Fitting a nanobody to a surface of tyrosines and lysines

This site on a putative plasmid replication protein from Mycoplasma poses a mixed chemical problem. Its aromatic rings offer broad faces to cover, but they lie among lysines, whose charged tips need water or a polar partner. A nanobody has to accommodate both. Every structure and outcome here was computed, and none was measured in an assay.

Target: MSWQTSKQKEWCVISYPGESEHLDWKERLSKLPFIVKVATIIHDKDLDKNGNLKKLHRHSILCFEKDVDYTTAKTIIKQIFNIELIQPVYSIKKYYQYFTHSNQPNKFQYNSSKIEHLNGFNITEYR

Starting nanobody: QVQLVESGGGLVQAGGSLRLSCAASGFTDDDYSVYWYRQAPGKEREWVAAIDLFGDTTEYADSVKGRFTISRDNAKNTVYLQMNSLKPEDTAVYYCYVIQEGEYWGQGTQVTVSA

A model of the two together, with the target as the first chain:
Amino acid sequence: MSWQTSKQKEWCVISYPGESEHLDWKERLSKLPFIVKVATIIHDKDLDKNGNLKKLHRHSILCFEKDVDYTTAKTIIKQIFNIELIQPVYSIKKYYQYFTHSNQPNKFQYNSSKIEHLNGFNITEYR
Amino acid sequence: QVQLVESGGGLVQAGGSLRLSCAASGFTDDDYSVYWYRQAPGKEREWVAAIDLFGDTTEYADSVKGRFTISRDNAKNTVYLQMNSLKPEDTAVYYCYVIQEGEYWGQGTQVTVSA
Repeated sequence: MSWQTSKQKEWCVISYPGESEHLDWKERLSKLPFIVKVATIIHDKDLDKNGNLKKLHRHSILCFEKDVDYTTAKTIIKQIFNIELIQPVYSIKKYYQYFTHSNQPNKFQYNSSKIEHLNGFNITEYR
Repeated sequence: QVQLVESGGGLVQAGGSLRLSCAASGFTDDDYSVYWYRQAPGKEREWVAAIDLFGDTTEYADSVKGRFTISRDNAKNTVYLQMNSLKPEDTAVYYCYVIQEGEYWGQGTQVTVSA
């Protein structure tokens, strides 16, 4: 059995544009033989707790059409973003709010217009 | 440098309680989910509980639901696992685990539940 819990549709990953992230990750996503809905944002203005600029990174939520286990999610997300360290999303609304830091008032506030939605991702479909 | 240190393990009789602590230090970003895992002798490491980076969404393995409670005190950078109604099958080394930019495991704390 996987070290993760049960199967689920919603997963998140942090990737690093200009470093390990595949340059063609959107094309890779589009070529999957099934639909994965994605919401994504680049964070380029985050500060660490010492006030130093954090490395540029991308937050992504991936929603599969059916529940998948960790091993399946990891394999697919690695093909898209070249990242193996993934996590389940237990509150998609709260993680989506984290994209702009609207639920983190002491952090830099990103404009929601910077969120990209792919393959029909729609936050109103989730509780 | 990032460290996770578990404490609070020990020997307890069945039906008893223990509270485990996971003290985190060295993170430059305080936003991370925390997971508890356990490993019994001769078995694979299994997930037990999770608390998200926001501190208010928790999930539990079916085997511990209703008996274990995960919580976090962000002021102390510490996550707790309150274990009640302990059973001999809860005997294991308990690990805390964090994914942020990398993967971080604590050293583990032994919990032994005698019949």

At the start, aspartates in the binder's first loop, CDR1, paired with target K49, K54 and K107. CDR2 lay against target Y90 and a helix bearing K94, Y95 and Y98. CDR3 covered target L85 and Q87, while framework aromatics met target W3. A script chose the replacements, and each trial was compared with the parent, the best design so far.

The first trial made E59D+I99L, and the binder's predicted hold on the target loosened sharply. Binder E59 in CDR2 had rested on target Y90, and I99 in CDR3 on target L85 and Q87. Shortening an acid and moving a hydrocarbon branch may have spoiled those fits, but the variant had no reliable pose to confirm it.

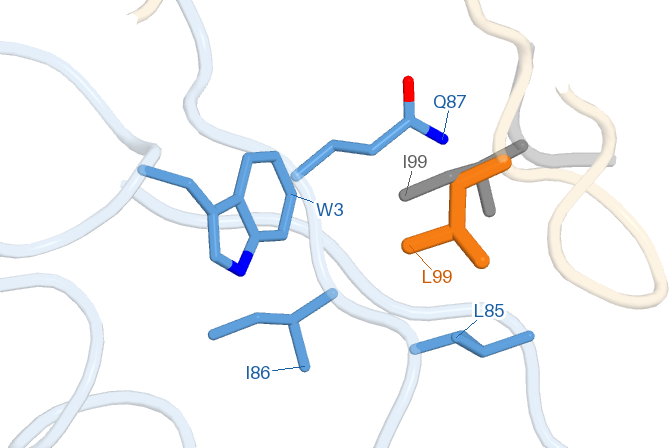
I99L overlaid on the parent's pose near target L85 and Q87, with the old side chain gray, the new one orange and target residues blue. Each close-up shows one of several predicted models, with close polar atoms joined by dashes; the discussion ignores those that don't recur across predictions.

A50Y+I99S+E101W greatly weakened predicted binding. Binder A50 had sat against target Y90, where tyrosine might not fit. In CDR3, serine removed the hydrocarbon covering target L85 and Q87, while tryptophan replaced a glutamate that grazed target Y16, K55 and L85. With the new arrangement uncertain, crowding and lost packing were both plausible.

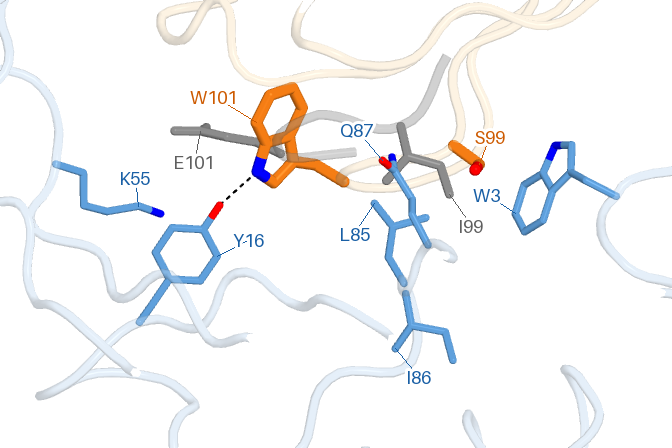
E101W and I99S near target Y16, K55, L85 and Q87.

The computed verdict on L53E+D56G was a large loss. In CDR2, L53 had nestled against target Y95 and Y98, and D56 had formed a salt bridge with target K94. No dependable pose emerged, but burying a charge against rings while removing a neighboring charge pair could be costly.

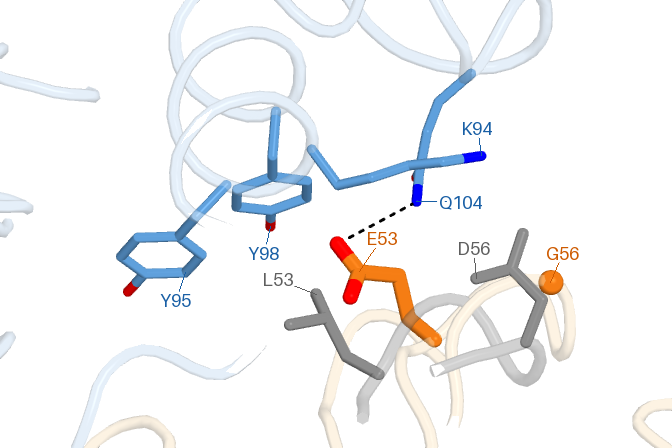
L53E and D56G near target K94, Y95 and Y98.

Following S33T+V34T+L53Q, the binder was predicted to bind far more weakly. In CDR1, S33 had only brushed target Q87, and V34 had no steady partner. Glutamine put a polar amide where binder L53 had met target Y95 and Y98. That patch may prefer a hydrophobic partner, although the replacements were not separated and the variant could not be placed confidently.

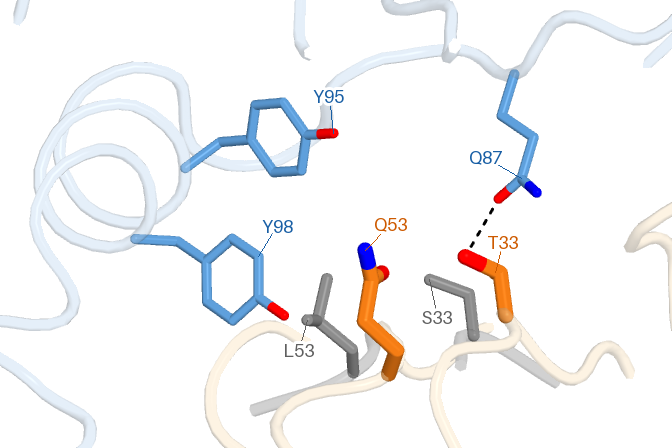
L53Q and S33T near target Q87, Y95 and Y98.

As modelled, the F54Q+E101F variant seemed to bind much less strongly than the parent. The ring of binder F54 in CDR2 had lain against target K94, Y95 and Y98, whereas binder E101 was peripheral. A new ring in CDR3 may have been poor compensation for losing a well-seated one, though the new contacts were unresolved.

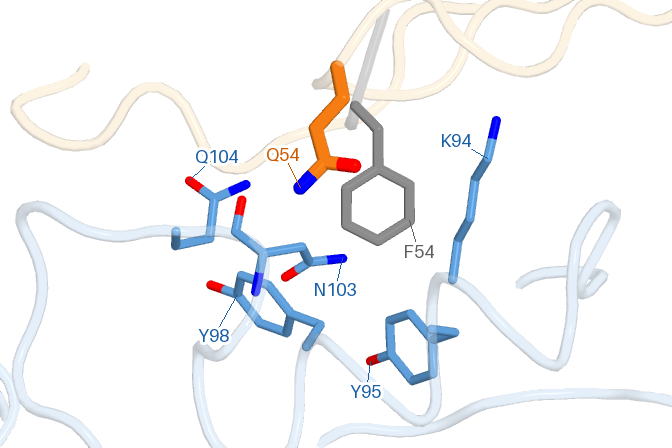
F54Q overlaid on the parent's pose near target K94, Y95 and Y98.

With D52N+T57M+E103P, the predicted hold loosened greatly. Binder T57 had touched target Y90 and S91 and hydrogen-bonded to K94, a lysine that binder D52 skirted. These CDR2 replacements removed a hydroxyl and a negative charge, while proline constrained CDR3 where E103 had met target L85. Any of them could have hurt, and no clear pose distinguished them.

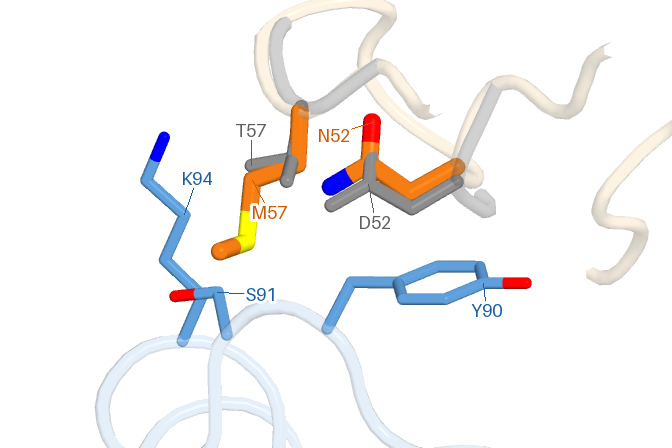
T57M and D52N overlaid on the parent's pose near target Y90, S91 and K94.

D30E+D56T sharply weakened modelled binding. Binder D30 and D56 had formed salt bridges with target K49 and K94, respectively. Glutamate kept its charge on a longer arm, and threonine dropped the charge altogether. Both pairings may have suffered, but the variant's placement was uncertain.

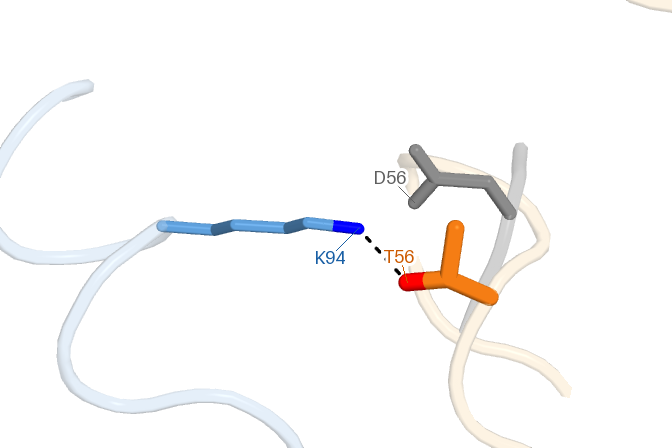
D56T beside target K94.

The prediction for T28N+D29Y+Y97W was a large loss. Binder T28 had shared a backbone hydrogen bond with target K49, D29 had paired with target K54, and Y97 had leaned on target W3. Tyrosine could not supply that salt bridge, and tryptophan needed more room. Without a trustworthy pose, these remained possible causes only.

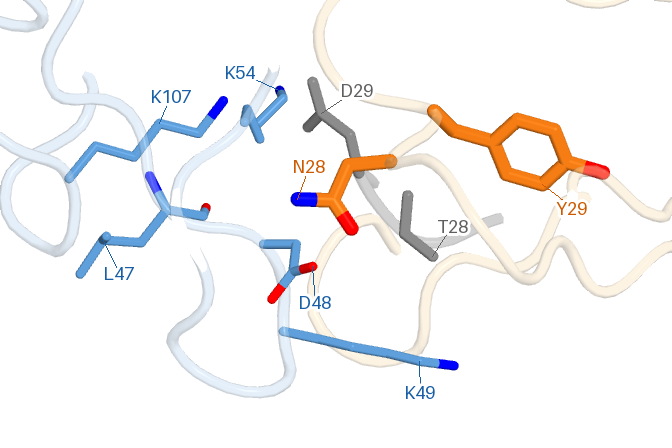
T28N and D29Y near target D48, K49 and K54.

Following F54Y+G102R, the binder was expected to bind more weakly. Binder Y54 kept contact with target K94 and Y98 but traded Y95 for Q104. In CDR3, R102 merely skimmed target L85, as glycine had. Binder T57 lost its hydrogen bond to target K94, and binder E103 its packing on target L85. New contacts from framework E46 and W47 to target M1 apparently did not compensate.

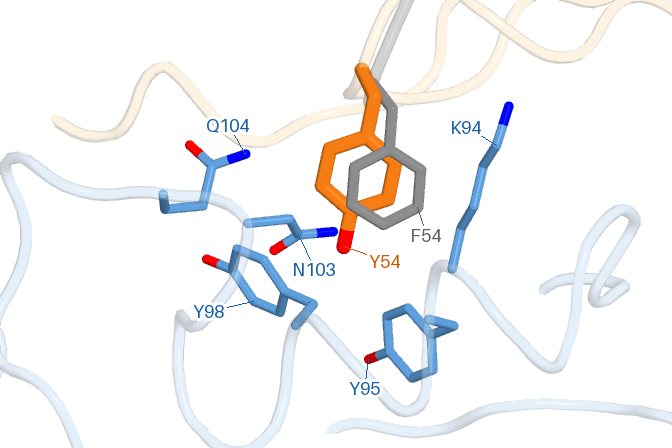
F54Y near target K94, Y95, Y98 and Q104.

The F54L+Y97F+G102L variant seemed, by prediction, to bind far less strongly than the parent. It removed the ring facing target K94, Y95 and Y98, took the hydroxyl from the ring beside target W3, and added bulk near target L85. Leucine may have covered the helix poorly, but there was no firm pose to check.

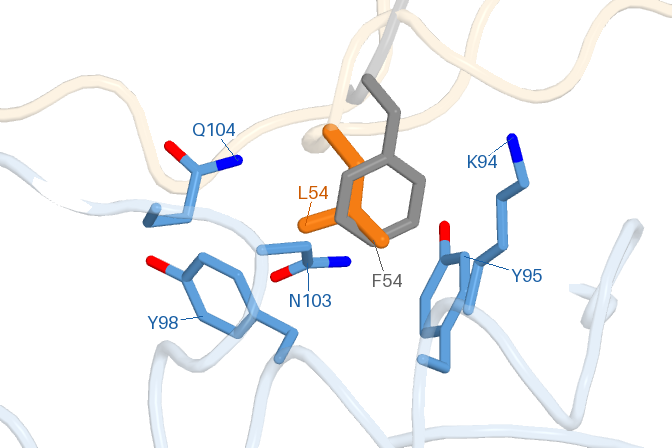
F54L near target K94, Y95 and Y98.

With L53W+F54Y+Q100G, the predicted hold tightened. Binder W53 kept leucine's contacts with target Y95 and Y98, reached I14 and hydrogen-bonded to Y98. Binder Y54 retained the helix contacts, added target S91, and formed hydrogen bonds through its hydroxyl to the backbone of target Y90 and through its own backbone to target N103. Binder G100 grazed target L85, where glutamine had made no steady contact.

Broader ring coverage with polar anchors plausibly outweighed the loss of the salt bridge and hydrogen bond from binder D56 and T57 to target K94. Since F54Y had also appeared in a losing pair, its value may depend on its neighbors. All three replacements entered the new parent.

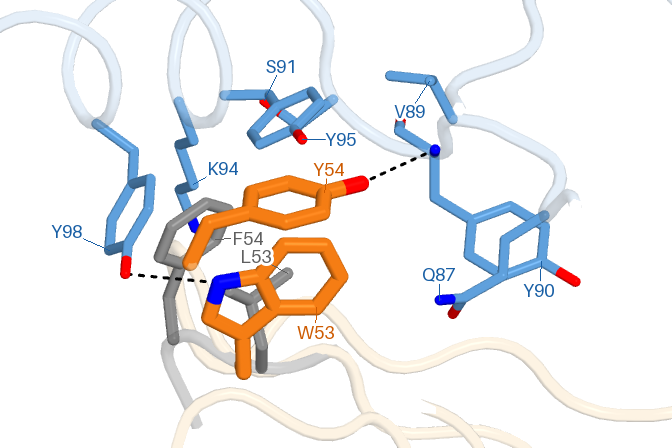
F54Y and L53W near target Y90, S91, K94, Y95 and Y98.

V34T+G102T strengthened predicted binding. Binder position 34 had no steady target contact before or after, and T102 only brushed target L85, like the glycine it replaced. Binder D30 even lost its salt bridge to target K49, so the contacts did not explain the gain. Both threonines were carried forward into the parent.

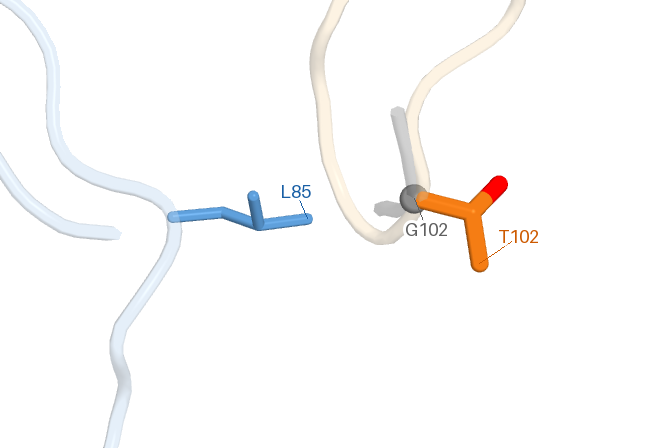
G102T beside target L85.

The computed result for S33D+Y54F+E101D was a large loss. In this parent, binder S33 hydrogen-bonded to target Q87, and binder E101 lay on target Y16 while pairing with K55. The trial charged the former, shortened the latter and removed the hydroxyl linking binder Y54 to target Y90. Each might have mattered, and no reliable pose remained.

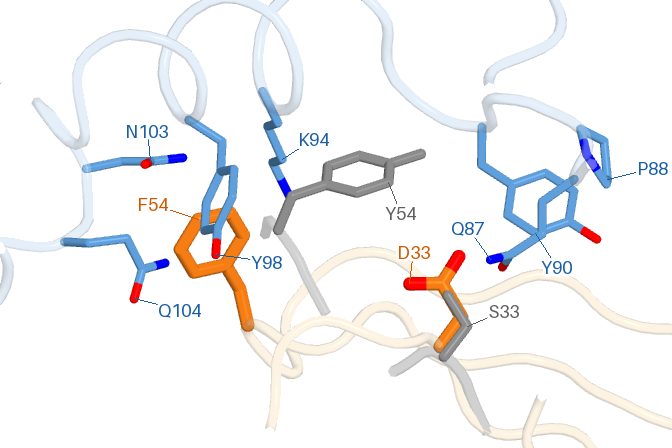
Y54F and S33D overlaid on the parent's pose near target Q87, Y90, K94 and Y98.

Following G55P+E101Q, the binder was predicted to bind much more weakly. The backbone of binder G55 had hydrogen-bonded to target K94, whereas proline only grazed target K94 and Q104. Neighboring binder Y54 lost its backbone bond to target N103, suggesting a distorted CDR2. Binder Q101 still rested on target Y16 but, being neutral, lost the salt bridge to target K55.

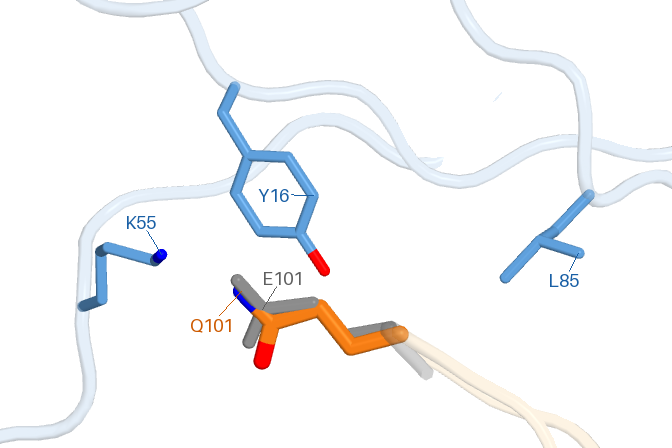
E101Q near target Y16, K55 and L85.

As computed, the D29S+Y35H+Y54I variant appeared to bind far less strongly than the parent. Serine removed the charge paired with target K54, and histidine shortened a CDR1 side chain that had touched target W3 and hydrogen-bonded to Q87. Isoleucine offered neither a ring for the target helix nor a hydroxyl for target Y90. These losses may have compounded, though the new geometry was unclear.

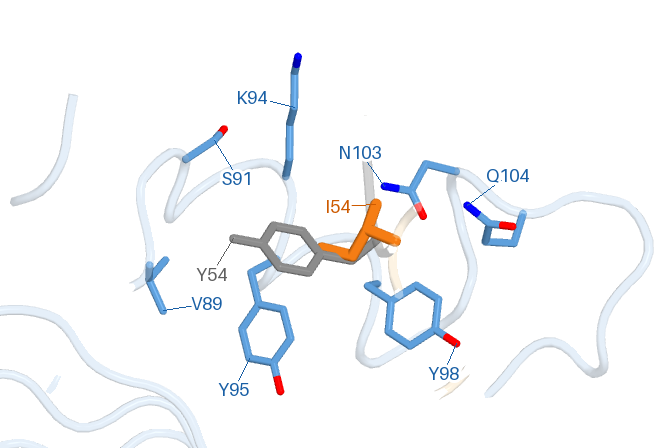
Y54I near target S91, K94, Y95 and Y98.

With T28K+Y54F, the modelled hold loosened drastically. Binder T28 had lain against target D48 and bonded to the backbone of target K49, so lysine brought positive charge near both an acid and another lysine. Phenylalanine again removed the hydroxyl that reached target Y90. No convincing pose emerged. The repeated loss pointed toward that hydroxyl, although Y54F was never tested alone.

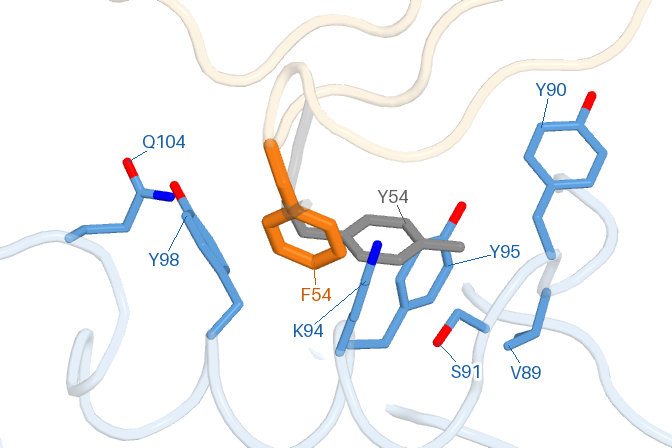
Y54F near target Y90, S91, K94, Y95 and Y98.

The best design overall came from the twelfth trial and carried V34T+L53W+F54Y+Q100G+G102T. Its predicted binding was far better than that of the starting nanobody, with moderate confidence in the modelled interface.

Final nanobody: QVQLVESGGGLVQAGGSLRLSCAASGFTDDDYSTYWYRQAPGKEREWVAAIDWYGDTTEYADSVKGRFTISRDNAKNTVYLQMNSLKPEDTAVYYCYVIGETEYWGQGTQVTVSA

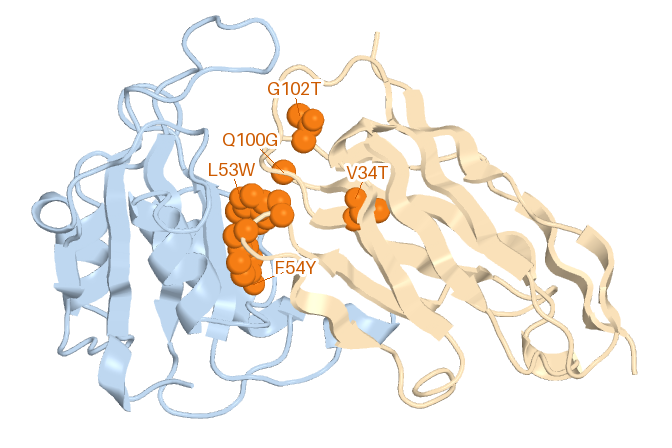
The whole final complex, with the target pale blue, the binder pale orange and side chains that differ from the start as orange spheres.

The predictions favor a binder with large aromatics in CDR2: tryptophan at 53 against target I14, Y95 and Y98, together with tyrosine at 54, whose ring covers the helix and whose hydroxyl reaches the backbone of target Y90. They favor keeping glycine at binder position 55, with A50, T57 and E59 around target Y90. Binder T34, G100 and T102 belong to the preferred combination, though they make little or no direct contact.

Elsewhere, the favored design sets the CDR1 aspartates against target K54 and K107, and a glutamate at 101 against target K55. Binder Y35, Y37 and W47 gather around target W3, the hydroxyls of binder S33 and Y35 meet target Q87, and binder I99 covers target L85. Because every trial combined replacements, the cautions are inferences, but the predictions lean against glutamate or glutamine at binder position 53, nonaromatic residues at 54, removing the Y54 hydroxyl once W53 is present, proline at 55, and neutralizing the acids at 29 and 101.